Teaching a Nanobody to Hold Holo-[acyl-carrier-protein] Synthase, One Substitution at a Time

The target is holo-[acyl-carrier-protein] synthase from Sutterellaceae, possibly a single domain of it. Enzymes of this family attach the phosphopantetheine arm that acyl carrier proteins need to work.

Target sequence: MIRGIGCDVVEVSRVADVLGKHGERFVERLLTENERPLYRKRKALGDSHALAFVASRWAVKEAVSKALGTGIAEDVTFQSMEVMHNAKGAPLMLFKDPLKERLMQEGLFVHVSITDEKSVVAAFAVAEQRS

The binder is a nanobody, a single antibody domain that reaches its target mainly through three loops, CDR1, CDR2 and CDR3. Its residues are numbered here sequentially along the chain.

Starting design: QVQLVESGGGVVQPGRSLRLSCAASGSTEDIYVMGWYRQAPGKQRELVASIIIFIGRTNYADSVKGRFTISRDNSKNTMYLQMNSLKPEDTAVYYCYAMDDVPTNKNNPKIYHYWGQGTQVTVSS

Here is the predicted structure of the unmutated complex.
Amino acid sequence: MIRGIGCDVVEVSRVADVLGKHGERFVERLLTENERPLYRKRKALGDSHALAFVASRWAVKEAVSKALGTGIAEDVTFQSMEVMHNAKGAPLMLFKDPLKERLMQEGLFVHVSITDEKSVVAAFAVAEQRS
Amino acid sequence: QVQLVESGGGVVQPGRSLRLSCAASGSTEDIYVMGWYRQAPGKQRELVASIIIFIGRTNYADSVKGRFTISRDNSKNTMYLQMNSLKPEDTAVYYCYAMDDVPTNKNNPKIYHYWGQGTQVTVSS
């Protein structure tokens, strides 16, 4: 049963603006400790790669937060969601406690899709209840 | 610590408007989300609107989209909820909400949640 859906669109230029205002503090708020090394690898390749990476993580986490019904609030935080990739390179959502435990207890599974075109990233999320 | 004080609630007729205010005080430098929740009698608390402070991104419940607008005055640490075209189903206690992250080590910031005392909004003829 689908419990919720969410989508979000992030312009890469908006990421540049936020980074200009808040610098490293913004990245620390948005990314988990496991995501930050991935960001640093992209930053080493160039600013455009870093901006695209941040835009994708922002868009996915916002889409997931909407699918879960609260937006970024309560136990749904930028730090409680982590975007990694599976062996096939598709995005894989991981969750941290207390959100992880709540999703398990509610039988909720979250599926995501990310796409980009030039200077825009779009993300979609579906929260599925299996039990 | 952060303290939140709401104001602007009241009794109004359907179709009228109200503007809620939430003043934040204390250690407000790390607040990154503010929002409004509401709870009607016998119902669960629900999110009405939120704003991510450092990026200005807003989110609205479907039931209020197009009628309510959340905004913030950065210079005063004050958040507003403009409520237009009010309906009887908007009757509830409205709570200001804030979330901050406080650096405690470089990899694991602490997340804190703050709630105001609530302000009553009653929409009735």

Every structure and every binding outcome below was computed, not measured in a laboratory.

In its modelled pose, the starting design uses all three loops. In CDR1, Asp30 pairs its negative charge with the target's Arg25 and Arg29. In CDR2, Ile52, Phe54 and Ile55 lie against largely nonpolar ground that includes the target's Val18, Phe26, Trp58, Ile72 and Phe78, while Arg57 forms salt bridges with the target's Asp8 and Glu62. In CDR3, Tyr97, Met99 and Asp101 meet the target's Ala73 to Thr77 stretch and its two arginines. This design is the first reference. Each candidate changes one or two residues of the current reference, and replaces it only if predicted to bind better.

The first candidate carries Asn108 to Tyr, in CDR3. Our model suggests that this substitution hinders recognition of the target, so the reference stays. Asn108 sits at the edge of the interface, in slight contact with the target's Glu33, and the tyrosine finds no lasting partner. Elsewhere, the binder's Tyr97 loses the target's Ala73 and its Met99 loses the target's Ile72. A bulky ring here possibly disturbs the rest of the loop.

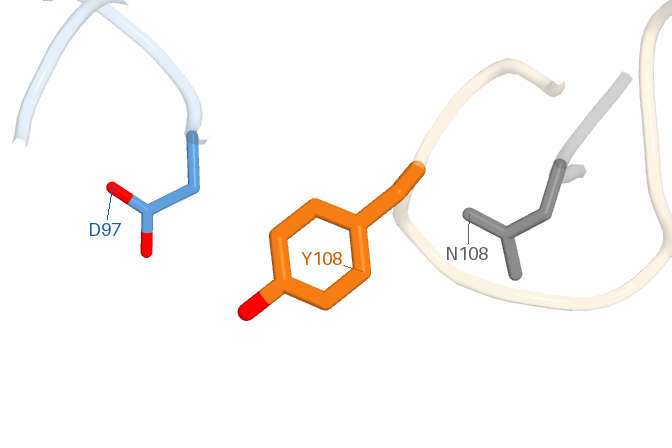
Close-up of Asn108 to Tyr beside the target's Asp97, with the old side chain in gray, the new one in orange and the target's residues in blue. Only one of the repeated predictions is pictured each time, with dashes for its possible hydrogen bonds; some don't hold up in repeat predictions, and the text doesn't count them.

Next comes Tyr97 to Thr, also in CDR3. With it in place, the binder plausibly binds the target far worse, and the reference is kept. The tyrosine rests against the target's Ala73 and its side chain hydrogen-bonds to the backbone of the target's Glu74. The threonine does neither, probably because it is too short. Nearby, the binder's Asp101 gives up its contacts with the target's Arg25, while Asp100 gains a salt bridge with the target's Arg29.

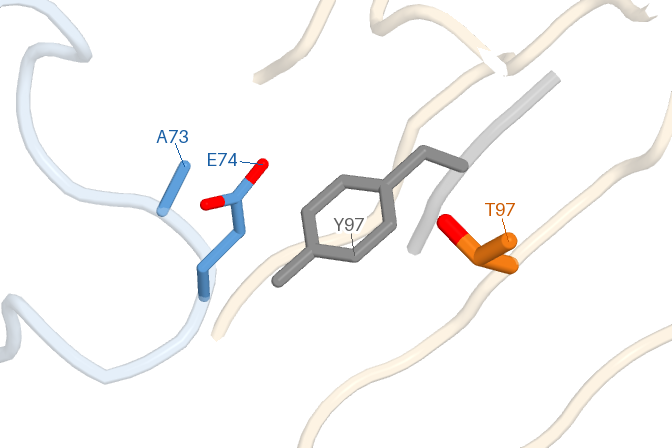
Close-up of Tyr97 to Thr, with the target's Ala73 and Glu74.

The third candidate tests Pro109 to Val, late in CDR3. The entry for this substitution lists its predicted effect on binding as favorable, and it becomes part of the new reference. The proline touches only the target's Gln79. The valine touches Gln79, Ser80 and Lys96 of the target, and its backbone hydrogen-bonds with the backbone of the target's Asp97. The likely gain is this strand-like pairing, which proline's ring restricts. It outweighs some losses, among them the salt bridge from the binder's Asp30 to the target's Arg29.

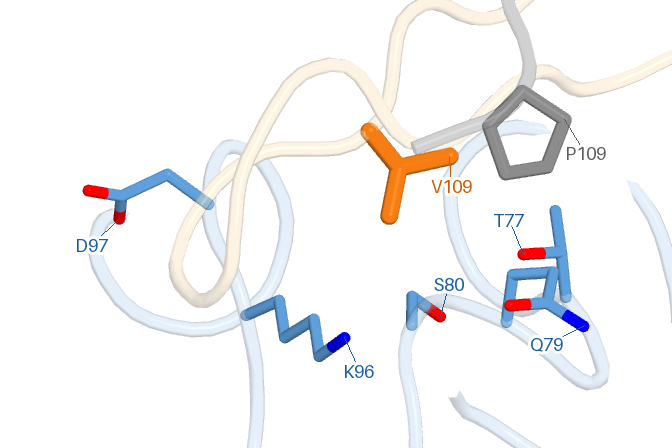
Close-up of Pro109 to Val, with the target's Thr77, Gln79, Ser80, Lys96 and Asp97.

Two substitutions then arrive together: Asp30 to Gln in CDR1 and Arg57 to Ile in CDR2. Annotation for the pair: strongly affinity-reducing, by prediction. The reference is unchanged. At position 30 the backbone hydrogen bond to the target's Arg29 survives. At position 57 the arginine's salt bridges with the target's Asp8 and Glu62 vanish, as does its hydrogen bond to the backbone of the target's Val9, leaving the isoleucine only the target's Trp58. An uncharged side chain cannot answer those two acids, which may explain much of the drop, though the pair was never separated.

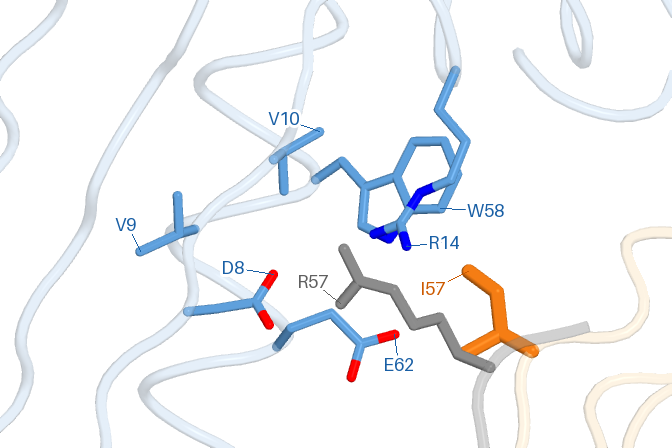
Close-up of Arg57 to Ile, with the target's Asp8, Val9, Val10, Arg14, Trp58 and Glu62.

Another pair follows: Glu29 to Pro in CDR1 and Ser50 to Gly at the start of CDR2. Bearing both substitutions, the binder is predicted to bind the target less strongly, and the reference holds. The backbone of Glu29 had hydrogen-bonded to the target's Arg25, and the proline does not. Ser50 had only slight contact with the target's Ile72, and the glycine has none. The binder's Met99 also loses the target's Glu74. Proline's stiffness may unsettle CDR1, but the two effects cannot be told apart.

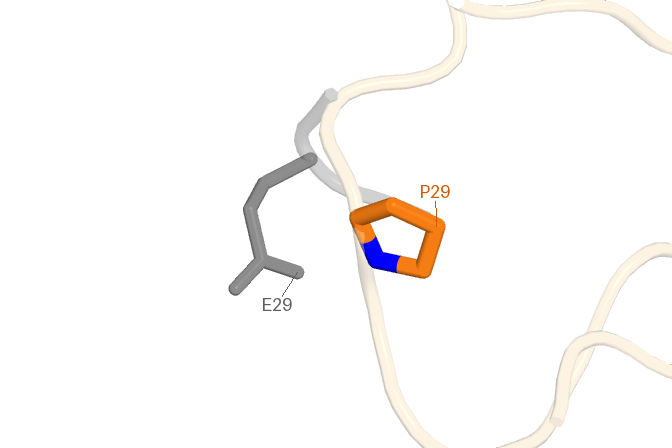
Close-up of Glu29 to Pro, with no target residue near enough to be drawn.

Phe54 to Met, in CDR2, is next. Engagement of the target by this variant is predicted to intensify, so methionine joins valine 109 in the reference. The backbone hydrogen bond to the target's His22 remains, as does contact with the target's His22, Arg25 and Phe26; only the touch on the target's Arg29 goes. Contact count does not explain the gain. Perhaps a flexible nonpolar chain settles among these mixed neighbors more easily than a rigid ring. Notably, the hydrogen bond from Glu29 to the target's Arg25 is absent here too, so losing it need not be costly.

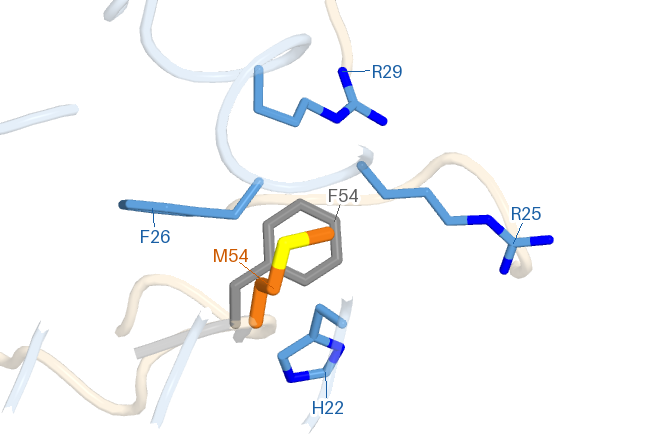
Close-up of Phe54 to Met, with the target's His22, Arg25, Phe26 and Arg29.

The following candidate combines Tyr32 to Trp in CDR1 with Ile55 to Lys in CDR2. Our model suggests that together they severely hinder recognition of the target, and neither is kept. The tryptophan still lies on the target's Arg29 and Phe78 but loses the tyrosine's hydrogen bond to the backbone of Phe78. The lysine gains a salt bridge with the target's Glu62, yet gives up the target's Val18 and Phe26 and a backbone hydrogen bond to its Arg14. A charged chain probably suits this nonpolar pocket poorly, though the tryptophan may share the blame.

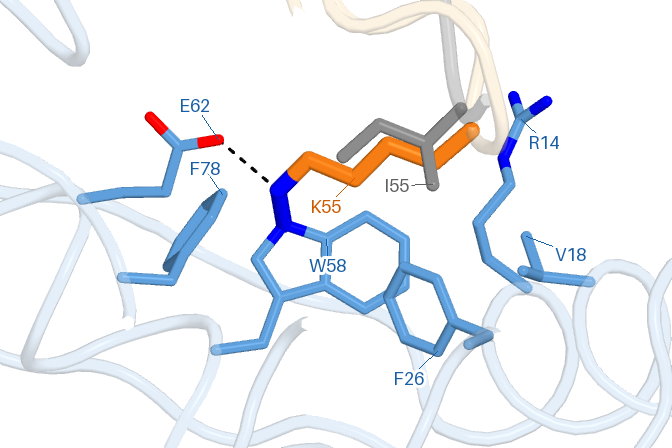
Close-up of Ile55 to Lys, with the target's Arg14, Val18, Phe26, Trp58, Glu62 and Phe78.

Lys106 to Pro, in CDR3, comes next. With this change, the binder plausibly binds the target about the same, and the reference stays. Before and after, residue 106 makes a backbone hydrogen bond to the target's Lys96. That the contact belongs to the backbone probably explains why the side chain matters little.

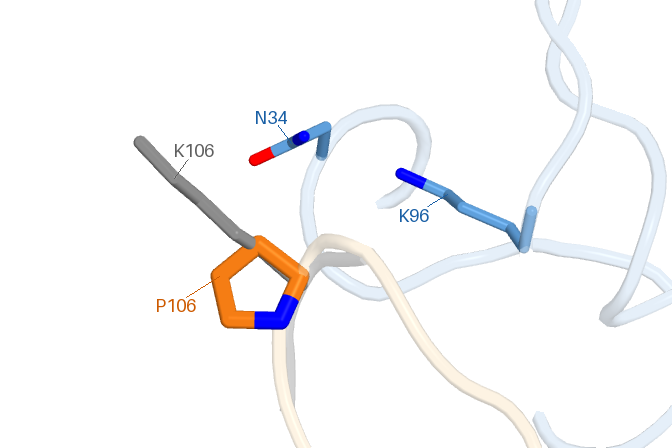
Close-up of Lys106 to Pro, with the target's Asn34 and Lys96.

Pro103 to Leu, in the middle of CDR3, follows. The entry for this substitution lists its predicted effect on binding as strongly unfavorable, and the reference is retained. The proline rests on the target's Gln79; the leucine touches the target's Lys96 instead. One contact for another does not account for so large a drop. Leucine's greater flexibility may loosen the loop, but the contacts do not show it.

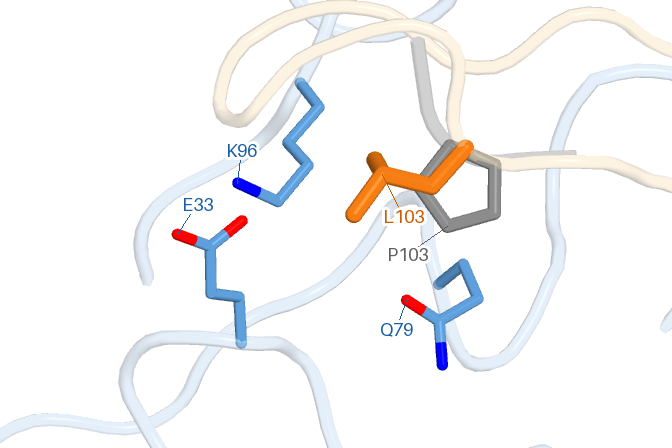
Close-up of Pro103 to Leu, with the target's Glu33, Gln79 and Lys96.

Asn107 to Val is another CDR3 candidate. Annotation: affinity-neutral, by prediction, so nothing is carried forward. Residue 107 pairs backbone to backbone with the target's Asp97, and the valine preserves that hydrogen bond. As at position 106, the side chain appears to contribute little.

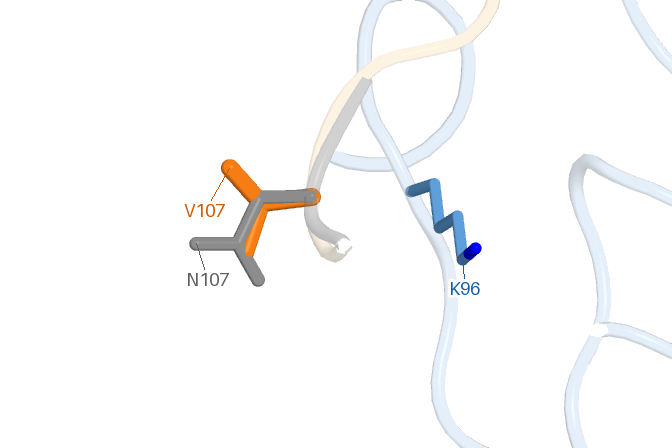
Close-up of Asn107 to Val, with the target's Lys96.

Ser50 to Asp returns to the start of CDR2. Bearing this substitution, the binder is predicted to bind the target far less strongly, and the reference remains. The serine lies lightly against the target's Thr70 and Ile72, whereas the aspartate has no lasting contact. Around it, the binder's Tyr37 loses the target's Glu74, and Leu47 loses the target's Thr70. A negative charge is probably unwelcome beside a nonpolar residue such as Ile72.

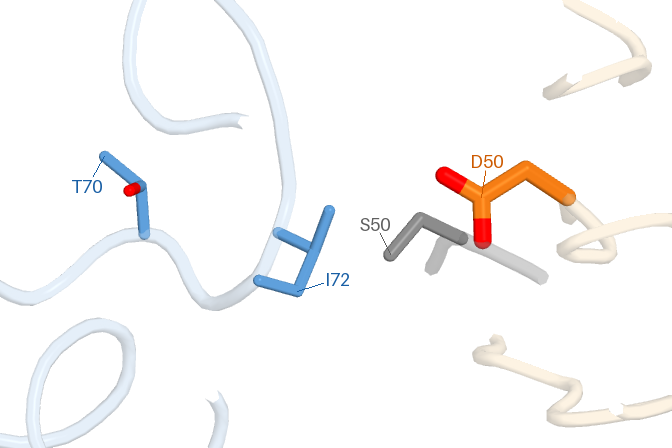
Close-up of Ser50 to Asp, with the target's Thr70 and Ile72.

Now Ile111 to His, near the end of CDR3. Engagement of the target by this variant is predicted to wane sharply, and isoleucine stays in the reference. Yet both side chains touch the same target residues, Asp75, Thr77 and Pro98, so the contacts do not explain the result. The more polar histidine may simply be a poorer match for a spot that favors a greasy chain.

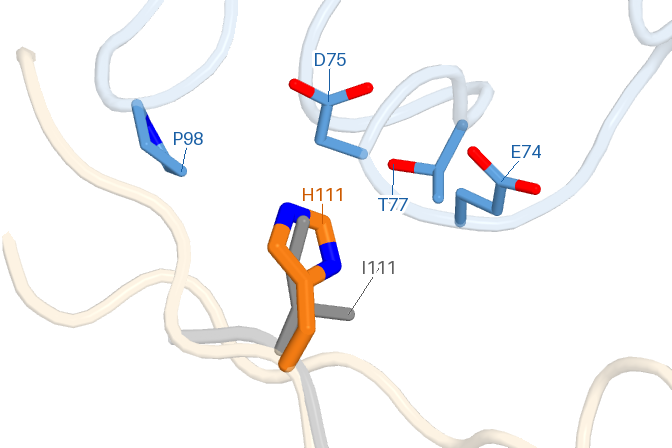
Close-up of Ile111 to His, with the target's Glu74, Asp75, Thr77 and Pro98.

Met99 to Tyr, also in CDR3, gives a similar puzzle. Our model suggests that it greatly hinders recognition of the target, and the reference is kept. Both side chains reach the target's Ala73 and Thr77. The visible losses lie elsewhere: the binder's Tyr37 no longer rests against the target's Glu74, nor Leu47 against the target's Thr70. A rigid ring may crowd a place where methionine can bend.

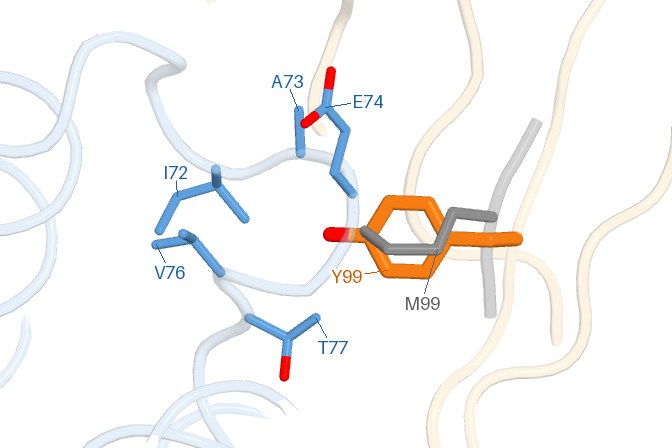
Close-up of Met99 to Tyr, with the target's Ile72, Ala73, Glu74, Val76 and Thr77.

The next candidate swaps a neighbor, Asp100 to Ser. With it in place, the binder plausibly binds the target about as well as before, and the reference does not change. The aspartate's salt bridge with the target's Arg29 disappears, and the serine makes no lasting contact. The loss is probably cushioned because the binder's Asp101 also pairs with Arg29 in this reference.

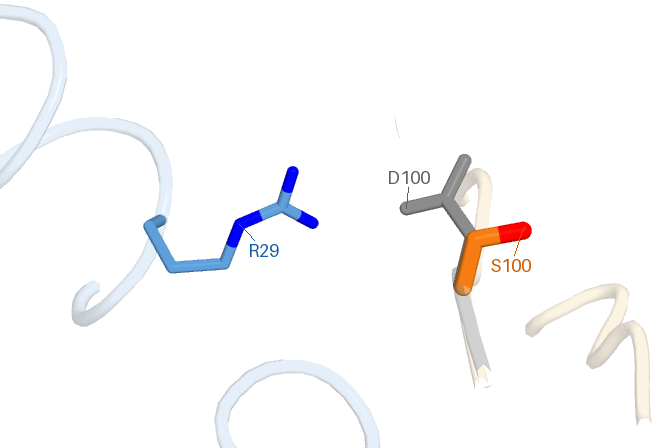
Close-up of Asp100 to Ser, with the target's Arg29.

Tyr32 to Asp in CDR1 and Asp101 to Ala in CDR3 are tried together. The entry for the pair lists its predicted effect on binding as favorable, and both enter the reference. Tyrosine 32 had covered the target's Arg29, Ile72 and Phe78; the aspartate trades that for a salt bridge with Arg29. Asp101 had its own salt bridge with Arg29, which the alanine lacks, though its backbone hydrogen bond to Arg29 persists. In effect, the negative charge facing Arg29 moves from CDR3 to CDR1. The binder's Asp30 also gains a salt bridge with the target's Arg25. Acids on CDR1 seem well matched to these arginines, but neither substitution can claim the gain alone.

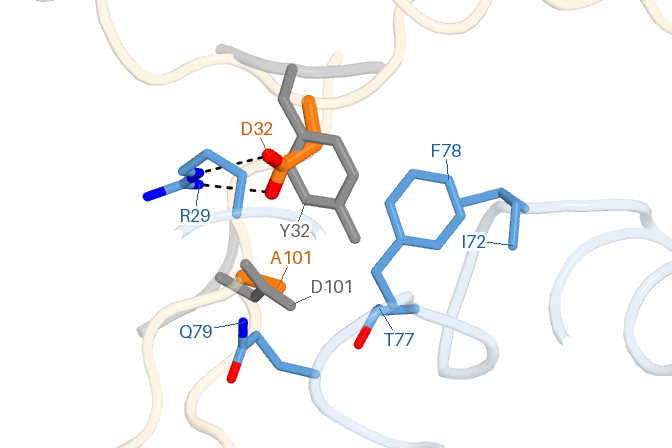
Close-up of Tyr32 to Asp and Asp101 to Ala, with the target's Arg29, Ile72, Thr77, Phe78 and Gln79.

Ile52 to Ala, in CDR2, follows. Annotation: affinity-reducing, by prediction, so isoleucine stays. The isoleucine fills space against the target's Ile72 and Phe78, and the alanine is probably too small to do so. The binder's Met54 also loses its backbone hydrogen bond to the target's His22, and Arg57 its salt bridge with the target's Glu62.

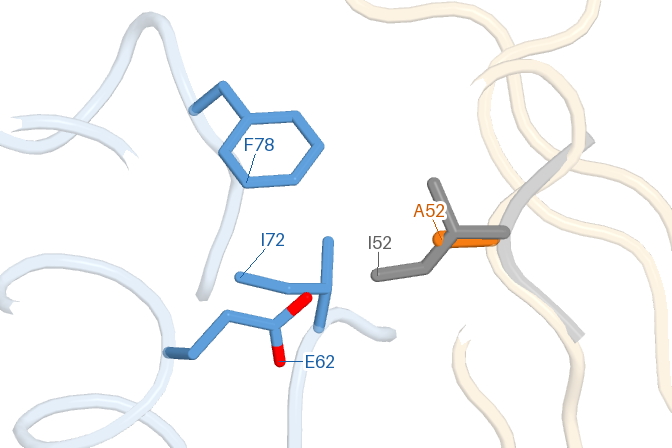
Close-up of Ile52 to Ala, with the target's Glu62, Ile72 and Phe78.

Val33 to Asp in CDR1 is paired with Asn107 to Ser in CDR3. Bearing both substitutions, the binder is predicted to bind the target far less strongly, and the reference stands. Serine 107 keeps the backbone pairing with the target's Asp97. Valine 33 had nestled against the target's Ile72, where the aspartate makes only glancing contact. A charge facing that nonpolar residue is the likelier culprit, though the pair leaves some doubt.

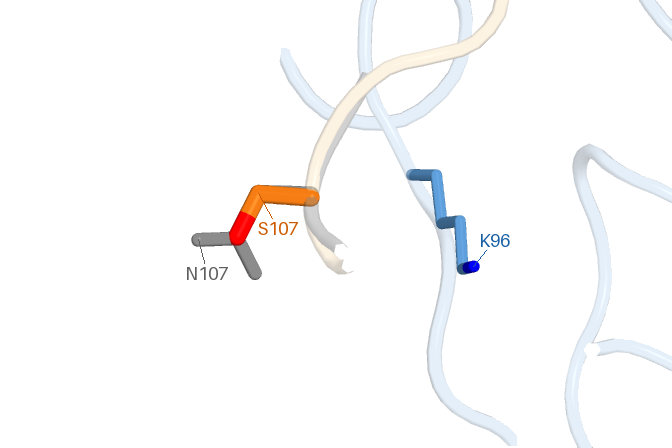
Close-up of Asn107 to Ser, with the target's Lys96.

One further candidate revisits CDR2 with Met54 to Glu. Engagement of the target by this variant is predicted to fall away sharply, and methionine is retained. The glutamate gains salt bridges with the target's Arg25 and Arg29 but loses its Phe26. The binder's Asp100 also loses its salt bridge with Arg29, and Ala101 its backbone hydrogen bond there. New charge pairs seemingly do not repay the loss of a nonpolar chain at this spot.

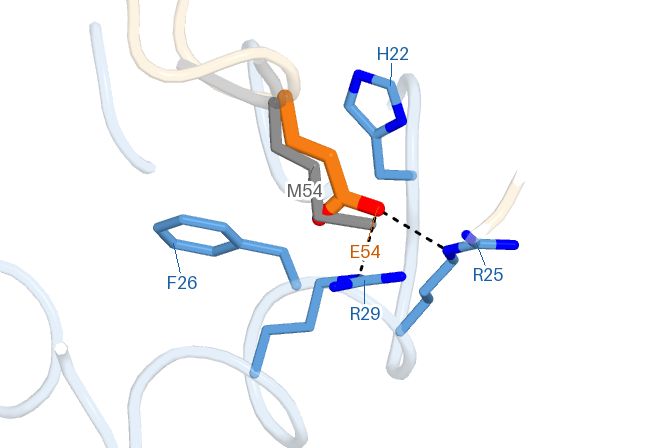
Close-up of Met54 to Glu, with the target's His22, Arg25, Phe26 and Arg29.

That was the last candidate, so the overall best is the reference carrying Tyr32 to Asp, Phe54 to Met, Asp101 to Ala and Pro109 to Val. It is predicted to bind far better than the starting design, and its modelled interface is confident.

Final design: QVQLVESGGGVVQPGRSLRLSCAASGSTEDIDVMGWYRQAPGKQRELVASIIIMIGRTNYADSVKGRFTISRDNSKNTMYLQMNSLKPEDTAVYYCYAMDAVPTNKNNVKIYHYWGQGTQVTVSS

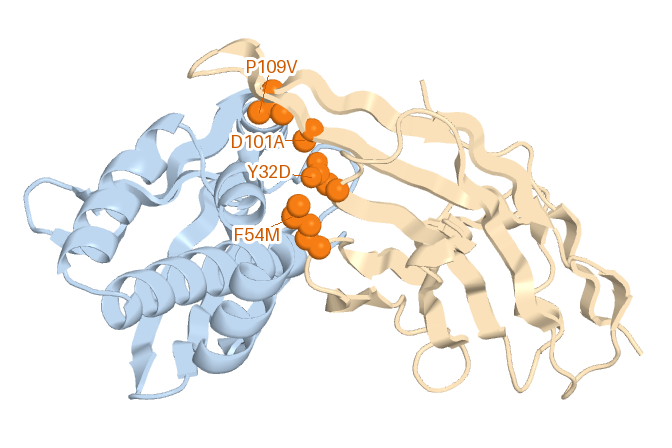
The whole final complex, with the target in pale blue, the binder in pale orange and the side chains that differ from the start as orange spheres.

What does this target want from a binder? The predictions favor acids in CDR1 facing the target's Arg25 and Arg29, as Asp30 and Asp32 do, although the benefit of Asp32 was seen only together with Ala101. They favor nonpolar chains in CDR2: isoleucine at 52, where alanine is too small, and flexible methionine at 54, over both phenylalanine and glutamate. Isoleucine at 55 and valine at 33 look right for the same reason, and Arg57 looks valuable for answering the target's Asp8 and Glu62, but the evidence at these three comes from paired substitutions.

In CDR3, the predictions favor Tyr97 for its reach to the target's Glu74, and Met99, Pro103 and Ile111 over the one replacement tried at each. Valine at 109 supports backbone pairing with the target's Asp97. Positions 106 and 107 tolerate change while their backbone contacts survive. Position 100 tolerated serine too, but only when Asp101 was still present.

What to avoid is a charge set against the nonpolar surface around the target's Ile72, as with aspartate at 50, and bulky rings at 99 and 108. Above all, a new salt bridge is not a gain in itself: the predictions favor one only where it does not cost a good nonpolar fit.